# Fitting a two-helix minibinder to an HxlR-type protein

This site on an actinomycete HTH HxlR-type domain-containing protein posed a familiar chemical problem: covering a largely nonpolar, helical surface while accommodating the charged groups at its edges. All structures and binding changes described here came from computation, and none was observed experimentally.

Target sequence: MAARGGCKAVVADKWSMRVVSDLGAGPRRFTDLKRGLEGISQRMLTVTLRSLERDGIVTRTVLQVMPPNVTYELTPMGTAMLEAATPLLRWSTDYLPRITEARADYDARPGD

Starting binder, 66 residues: SDEIKELKKEFEELKEEFKEKLKKYAKKTDDPEQVKRIAKLVLKHFESNFEDMVELMEELEKEENS

Folding the sequences together gives this model.
Amino acid sequence: MAARGGCKAVVADKWSMRVVSDLGAGPRRFTDLKRGLEGISQRMLTVTLRSLERDGIVTRTVLQVMPPNVTYELTPMGTAMLEAATPLLRWSTDYLPRITEARADYDARPGD
Amino acid sequence: SDEIKELKKEFEELKEEFKEKLKKYAKKTDDPEQVKRIAKLVLKHFESNFEDMVELMEELEKEENS
């Protein structure tokens, strides 16, 4: 069986965890996701959402309101993945920016 | 260094916790191999970020010890 997705969508992998994290706060429309993910193009978000939907992490929901509304939300697997990854996400956000900042400060120092 | 060794230990513990949570979920799903595949992709993402962090810390320690 040929495995598709993940490996071939390196750019989508870059955005996948950010999309999943954003959807952790609840269902979102495409335009809400695009606005919250600074730097993502419409095409990139489309590819990312399709990949996440194909993998069963995200589902598209049509709200029965006027006018009809389409939103994306995490599936039970998507929620489980995010919850399981939360300690890693939190640990990374605590340490990585501080180290990156220290490196920038080091590189900016006069060499004399 | 002791700090880098401690961070590596913490990272391994967090990875194992992540794997165990998803193994529990996989027992409830129709496609446990898909859960495993997704878990590997997520871990690869965090492993890459951690490797970058370790490289930076080692550079900083080398400077301090010079």
């Amino acid at each position: 069986m040929a495995a598709r997705g993940g490996c071939k969508a390196v750019v989508a992998d870059k955005w996948s965890m950010r999309v999943v994290s954003d959807l952790g706060a609840g269902p979102r429309r495409f335009t809400d996701l695009k606005r919250g993910l600074e730097g993502i193009s419409q095409r990139m978000l489309t590819v990312t959402l399709r990949s996440l939907e194909r993998d069963g992490i995200v589902t598209r929901t049509v709200l029965q309101v006027m006018p009809p509304n389409v939103t994306y939300e995490l599936t039970p697997m998507g929620t489980a993945m995010l919850e399981a990854a939360t300690p890693l996400l939190r640990w990374s956000t605590d340490y990585l920016p501080r180290i990156t900042e220290a490196r920038a400060d080091y590189d900016a120092r006069p060499g004399d | 260094s002791d700090e880098i060794k401690e961070l590596k230990k913490e990272f391994e513990e967090l990875k194992e916790e992540f794997k165990e949570k998803l193994k529990k979920y996989a027992k409830k799903t129709d496609d446990p191999e898909q859960v495993k595949r997704i878990a590997k992709l997520v871990l690869k993402h965090f492993e890459s970020n951690f490797e970058d962090m370790v490289e930076l810390m080692e550079e900083l320690e080398k400077e301090e010890n010079s």

Each mutant was made from, and compared with, the working design, meaning the best so far. Spelled-out residues belong to the binder, and three-letter names to the target unless marked otherwise.

## The nonpolar surface from Met17 to Trp91

The first mutant changed leucine 22 to lysine, isoleucine 38 to valine and leucine 43 to alanine. Leucine 22 had rested on Ala84 and isoleucine 38 on Asp55, Ile57 and Met81, while leucine 43 grazed Leu88. Predicted affinity was far lower. No reliable bound arrangement emerged, so lost nonpolar packing was only a plausible explanation.

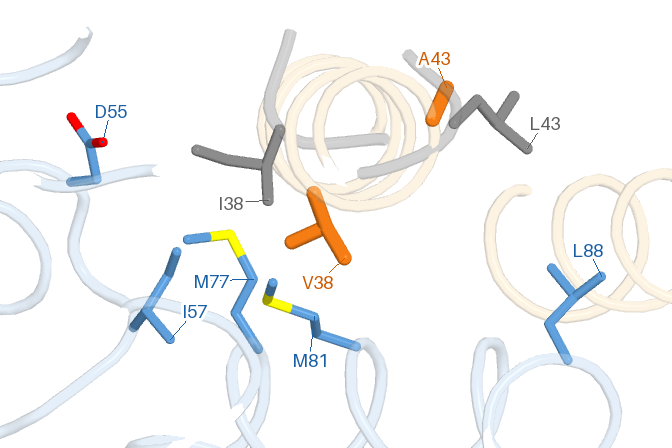
Isoleucine 38 to valine and leucine 43 to alanine near Ile57, Met81 and Leu88, with old side chains gray, new ones orange and target residues blue. The close-ups each come from a single predicted structure, whose polar contacts are dashed; the discussion ignores those that don't recur across predictions.

Isoleucine 38 to valine recurred with valine 42 to aspartate and phenylalanine 46 to isoleucine. Valine 42 had contacted Met17 and Met81, and phenylalanine 46 Leu88 and Leu89. This was a much poorer predicted binder, which could not be placed confidently. Burying a carboxylate between methionines may have been costly.

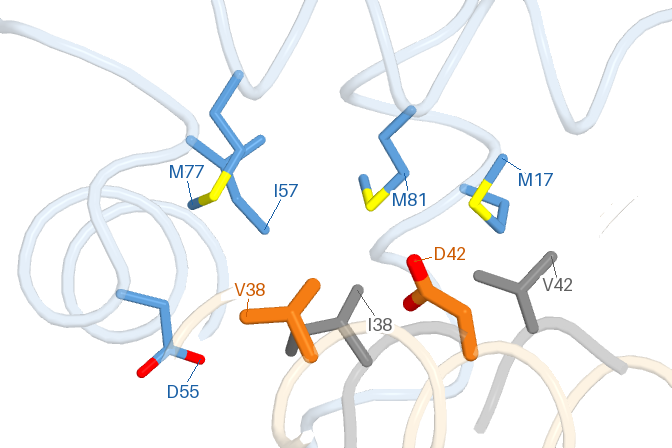
Isoleucine 38 to valine and valine 42 to aspartate near Met17, Ile57 and Met81.

Next came histidine 45 to glutamine and phenylalanine 50 to glutamate, replacing rings that lay against Met17 and Trp91, respectively. The pair was predicted to weaken binding. Glutamine only brushed Asp13 and Lys14. Glutamate still met Trp91, but binder Glu10 lost its hydrogen bond there. The rings probably covered these nonpolar partners better.

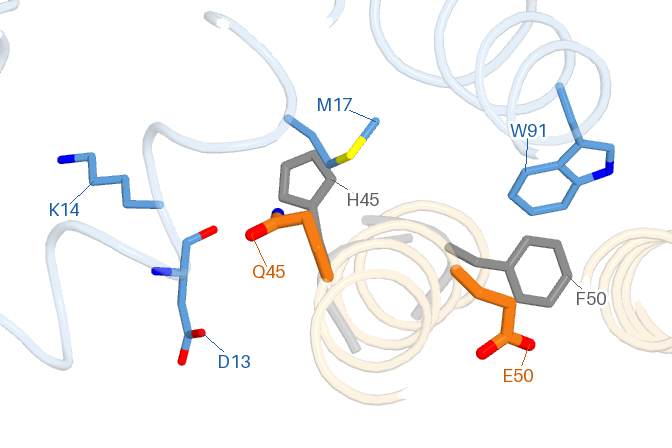
Histidine 45 to glutamine and phenylalanine 50 to glutamate near Met17 and Trp91.

Leucine 22 to glutamate and isoleucine 38 to phenylalanine revisited the contacts at Ala84 and around Ile57. Predicted affinity hardly moved, and neither was kept. Both new residues reached Met81, and phenylalanine retained Ile57. Fresh packing nearby may have offset losses, including binder Tyr25's hydrogen bond to the Met77 backbone.

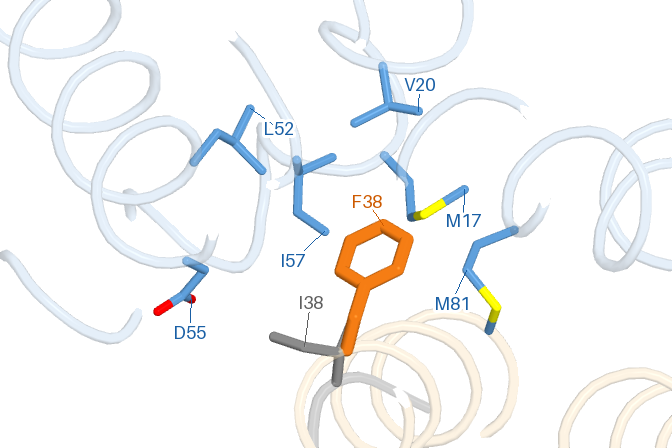
Isoleucine 38 to phenylalanine near Asp55, Ile57 and Met81.

Another mutant combined valine 42 to leucine, phenylalanine 46 to threonine and glutamate 59 to arginine. The first two had covered Met17, Met81, Leu88 and Leu89, while glutamate formed a salt bridge with Arg103. Predicted binding weakened greatly, leaving no trustworthy structure. Losing the ring, crowding position 42 or reversing the charge could each have contributed.

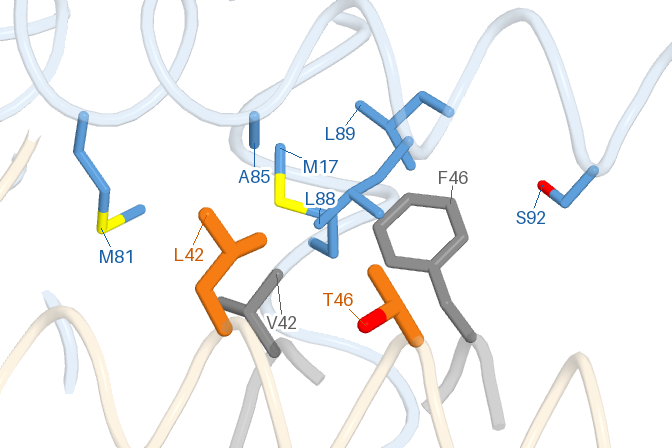
Phenylalanine 46 to threonine and valine 42 to leucine near Met17, Met81, Leu88 and Leu89.

Phenylalanine 18 to tyrosine and valine 35 to threonine each introduced a hydroxyl. The ring had sat on Ala84, Ala85 and Leu88, and valine had skimmed Met77. Predicted affinity was lower. Both positions kept their partners, so contacts did not explain the decline; perhaps a hydroxyl lost access to water without compensation.

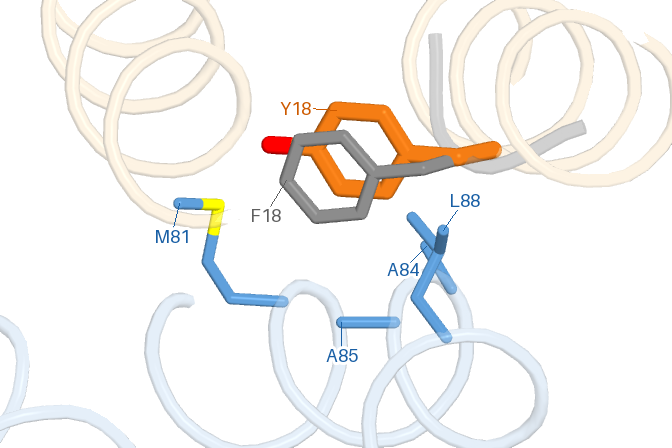
Phenylalanine 18 to tyrosine near Ala84, Ala85 and Leu88.

## The charged margins and the Leu88 patch

Valine 42 to alanine shortened the side chain against Met17 and Met81, while glutamate 63 to arginine reversed a charge beside Tyr106. Predicted binding was essentially unchanged, and the working design stayed. Alanine scarcely reached the methionines. Arginine formed a salt bridge with Asp107 but approached the positive Arg103, so gains and costs may have cancelled.

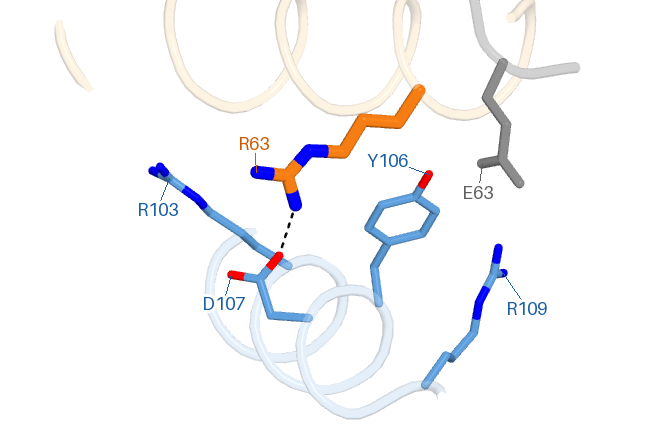
Glutamate 63 to arginine near Arg103, Tyr106 and Asp107.

Leucine 41 to phenylalanine and asparagine 49 to glycine replaced residues in glancing contact with Asp13 and Leu96, respectively. The result was a comparable predicted binder and was not retained. Phenylalanine leaned on Asp13 and glycine had no lasting partner, suggesting that little was at stake in these contacts.

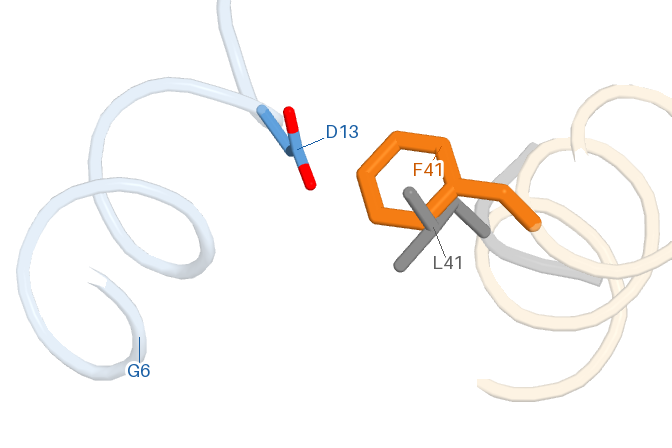
Leucine 41 to phenylalanine near Gly6 and Asp13.

Leucine 41 to valine, phenylalanine 46 to valine and methionine 57 to lysine followed. The originals had lain near Asp13, on Leu88 and Leu89, and on Ile99, respectively. Predicted affinity fell sharply. Valine 41 made only faint contacts, valine 46 no longer reached Leu89, and lysine brought a charge toward Ile99. Poorer nonpolar coverage was a likely cause.

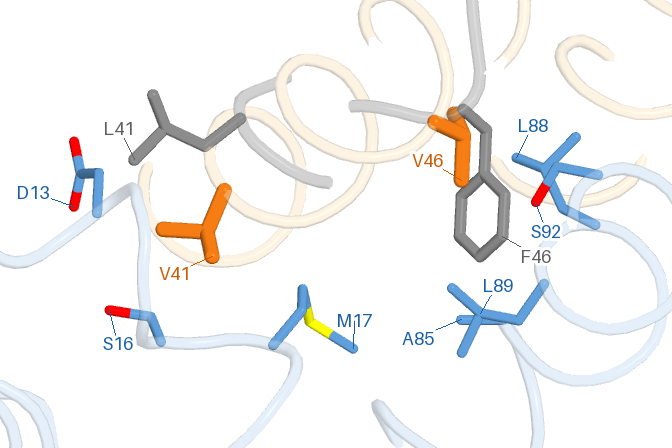
Phenylalanine 46 to valine and leucine 41 to valine near Asp13, Leu88 and Leu89.

Phenylalanine 46 to tyrosine, at the same leucine pair, came with methionine 53 to leucine and leucine 60 to glutamate. Methionine had spanned Trp91, Tyr95 and Ile99, whereas leucine 60 had no regular partner. The combination was predicted to weaken binding. Tyrosine added Met17 and Ser92, but binder positions 7, 10 and 53 lost packing against Trp91. That loss, or burial of the hydroxyl, may have outweighed the additions.

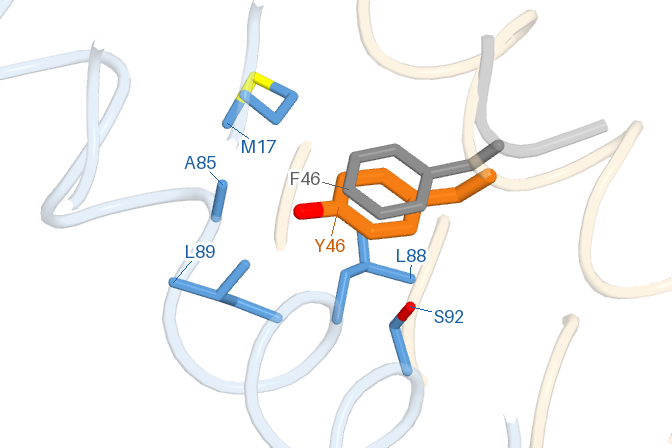
Phenylalanine 46 to tyrosine near Met17, Leu88, Leu89 and Ser92.

## Around Ala84 and Asp55

Lysine 21 to tryptophan was paired with glutamine 34 to aspartate. Lysine had lain against Ala84, and glutamine had hydrogen-bonded to the Asp55 backbone. Predicted affinity was much lower, with no dependable placement. Aspartate's side chain could not donate that bond and might have repelled Asp55, while tryptophan might have been too bulky.

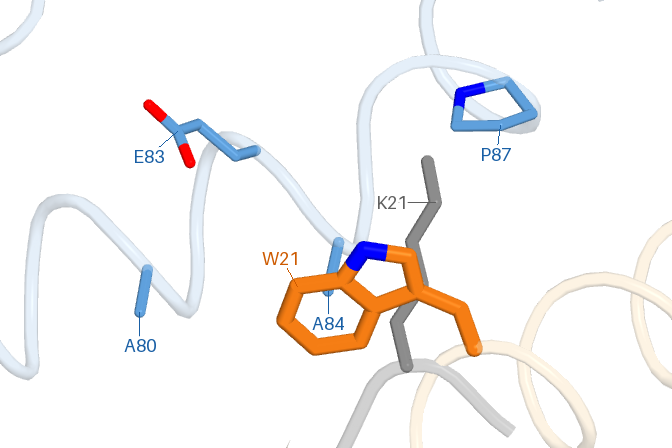
Lysine 21 to tryptophan near Glu83, Ala84 and Pro87.

Lysine 21 to serine was paired with leucine 41 to lysine, altering the Ala84 contact and the light touch on Asp13. This mutant was a better predicted binder and became the working design. Serine stayed against Ala84, and lysine 41 formed a salt bridge with Asp55. That charge pairing plausibly helped, although neither replacement was tested alone.

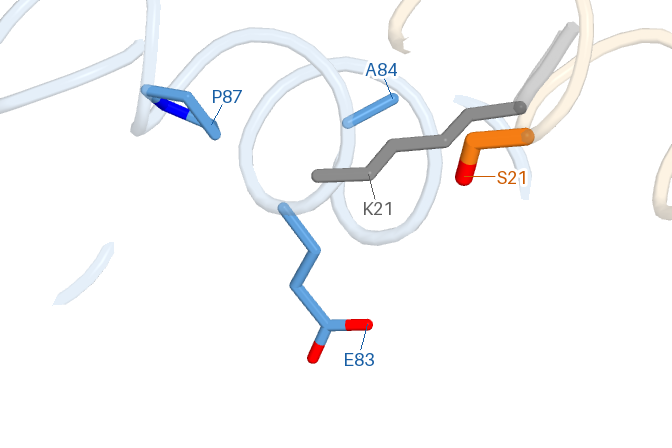
Lysine 21 to serine near Glu83, Ala84 and Pro87.

## From Pro87 to Arg103

Lysine 9 to arginine and leucine 14 to alanine came next. Lysine had no stable target contact, but leucine nestled against Pro87, Leu88 and Trp91. Together they were predicted to weaken binding greatly. Arginine also found no partner, alanine fell short of Trp91, and binder Glu10 and Tyr25 lost their hydrogen bonds. Shortening the leucine seemed the likelier cause.

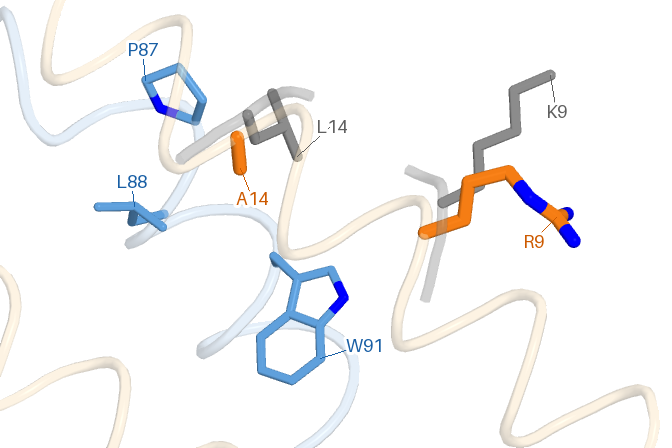
Leucine 14 to alanine and lysine 9 to arginine, with Pro87, Leu88 and Trp91.

Leucine 14 to glutamine, lysine 41 to isoleucine and histidine 45 to asparagine altered that same cluster, the Asp55 salt bridge and the Met17 contact. Predicted affinity dropped steeply. Glutamine lost Pro87 and the bridge disappeared. Asparagine touched Lys14 and Met17 and hydrogen-bonded to the Asp13 backbone, apparently too little compensation.

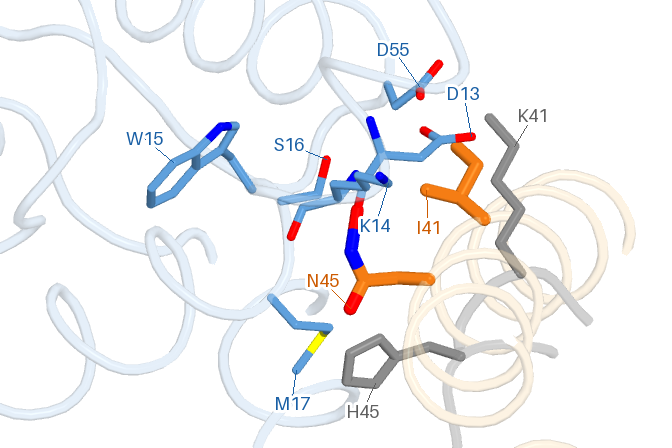
Histidine 45 to asparagine and lysine 41 to isoleucine near Asp13, Met17 and Asp55.

Leucine 7 to alanine trimmed a residue resting on Tyr95, while asparagine 49 to glutamate changed one that now lacked a consistent partner. Predicted affinity held level, and neither was adopted. Glutamate hydrogen-bonded to Ser92 and met Leu96, perhaps balancing the diminished Tyr95 contact and binder Glu10's lost bond to Trp91.

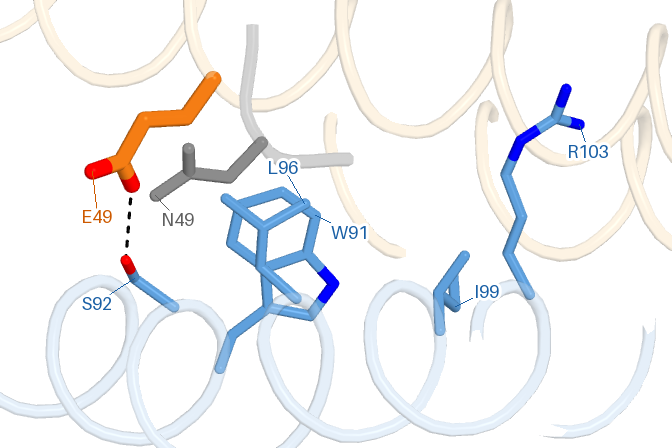
Asparagine 49 to glutamate near Ser92 and Leu96.

Aspartate 52 to histidine, methionine 57 to tyrosine and leucine 60 to lysine were made together. Methionine now just grazed Arg98, and the others had no persistent contacts. The trio was predicted to strengthen binding and was carried forward. The binder shifted: tyrosine settled on Ile99, lysine brushed Arg103, and histidine remained unengaged. Arg98 gained packing from binder Leu7 and a salt bridge from binder Glu10. The benefit may have come from this repositioning, which could not be assigned to one replacement.

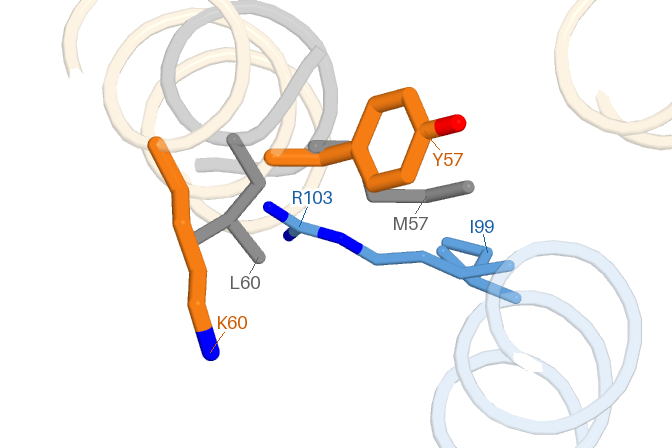
Methionine 57 to tyrosine and leucine 60 to lysine near Ile99 and Arg103, with the old binder overlaid on the new pose.

Glutamate 17 to glutamine, methionine 53 to isoleucine and glutamate 63 to leucine followed. Only methionine had held steady contacts, with Tyr95 and Leu96. The mutant was a poorer predicted binder. Isoleucine met Trp91 and Ile99 instead, glutamine skimmed Pro87, and leucine grazed Tyr106. Binder Leu7 and Glu10 lost Arg98, possibly because the branched isoleucine changed how the helices sat.

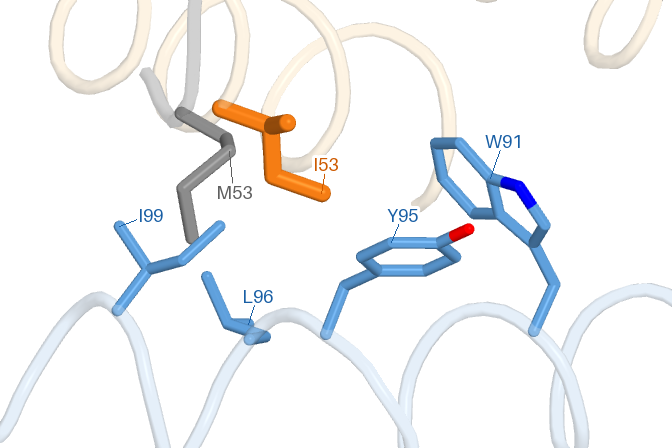
Methionine 53 to isoleucine near Trp91, Tyr95, Leu96 and Ile99, with the old binder overlaid on the new pose.

## The whole interface

The best predicted binder carried lysine 21 to serine, leucine 41 to lysine, aspartate 52 to histidine, methionine 57 to tyrosine and leucine 60 to lysine. Its interface was modelled with confidence.

Final sequence: SDEIKELKKEFEELKEEFKESLKKYAKKTDDPEQVKRIAKKVLKHFESNFEHMVELYEEKEKEENS

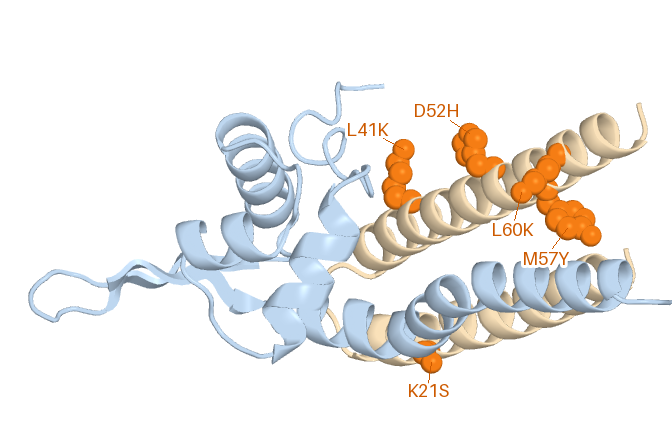
The final complex, with the target pale blue, the binder pale orange and side chains that differ from the start as orange spheres.

The predictions favored a broad nonpolar face: leucine 14 and phenylalanines 11, 18, 46 and 50 over the stretch from Ala84 to Trp91, hydrophobic residues at binder positions 38 and 42, and histidine 45 on Met17. Farther along, they favored designs with flexible methionine 53 by Tyr95 and tyrosine 57 on Ile99. Complementary edge charges accompanied both gains, with glutamate 10 near Arg98 and lysine 41 near Asp55, although the latter bridge was absent from the final model.

With the caution that replacements always came in groups, the predictions argued against shrinking binder positions 14 or 46, making the nonpolar face more polar, branching position 53, and placing aspartate at position 34 beside Asp55.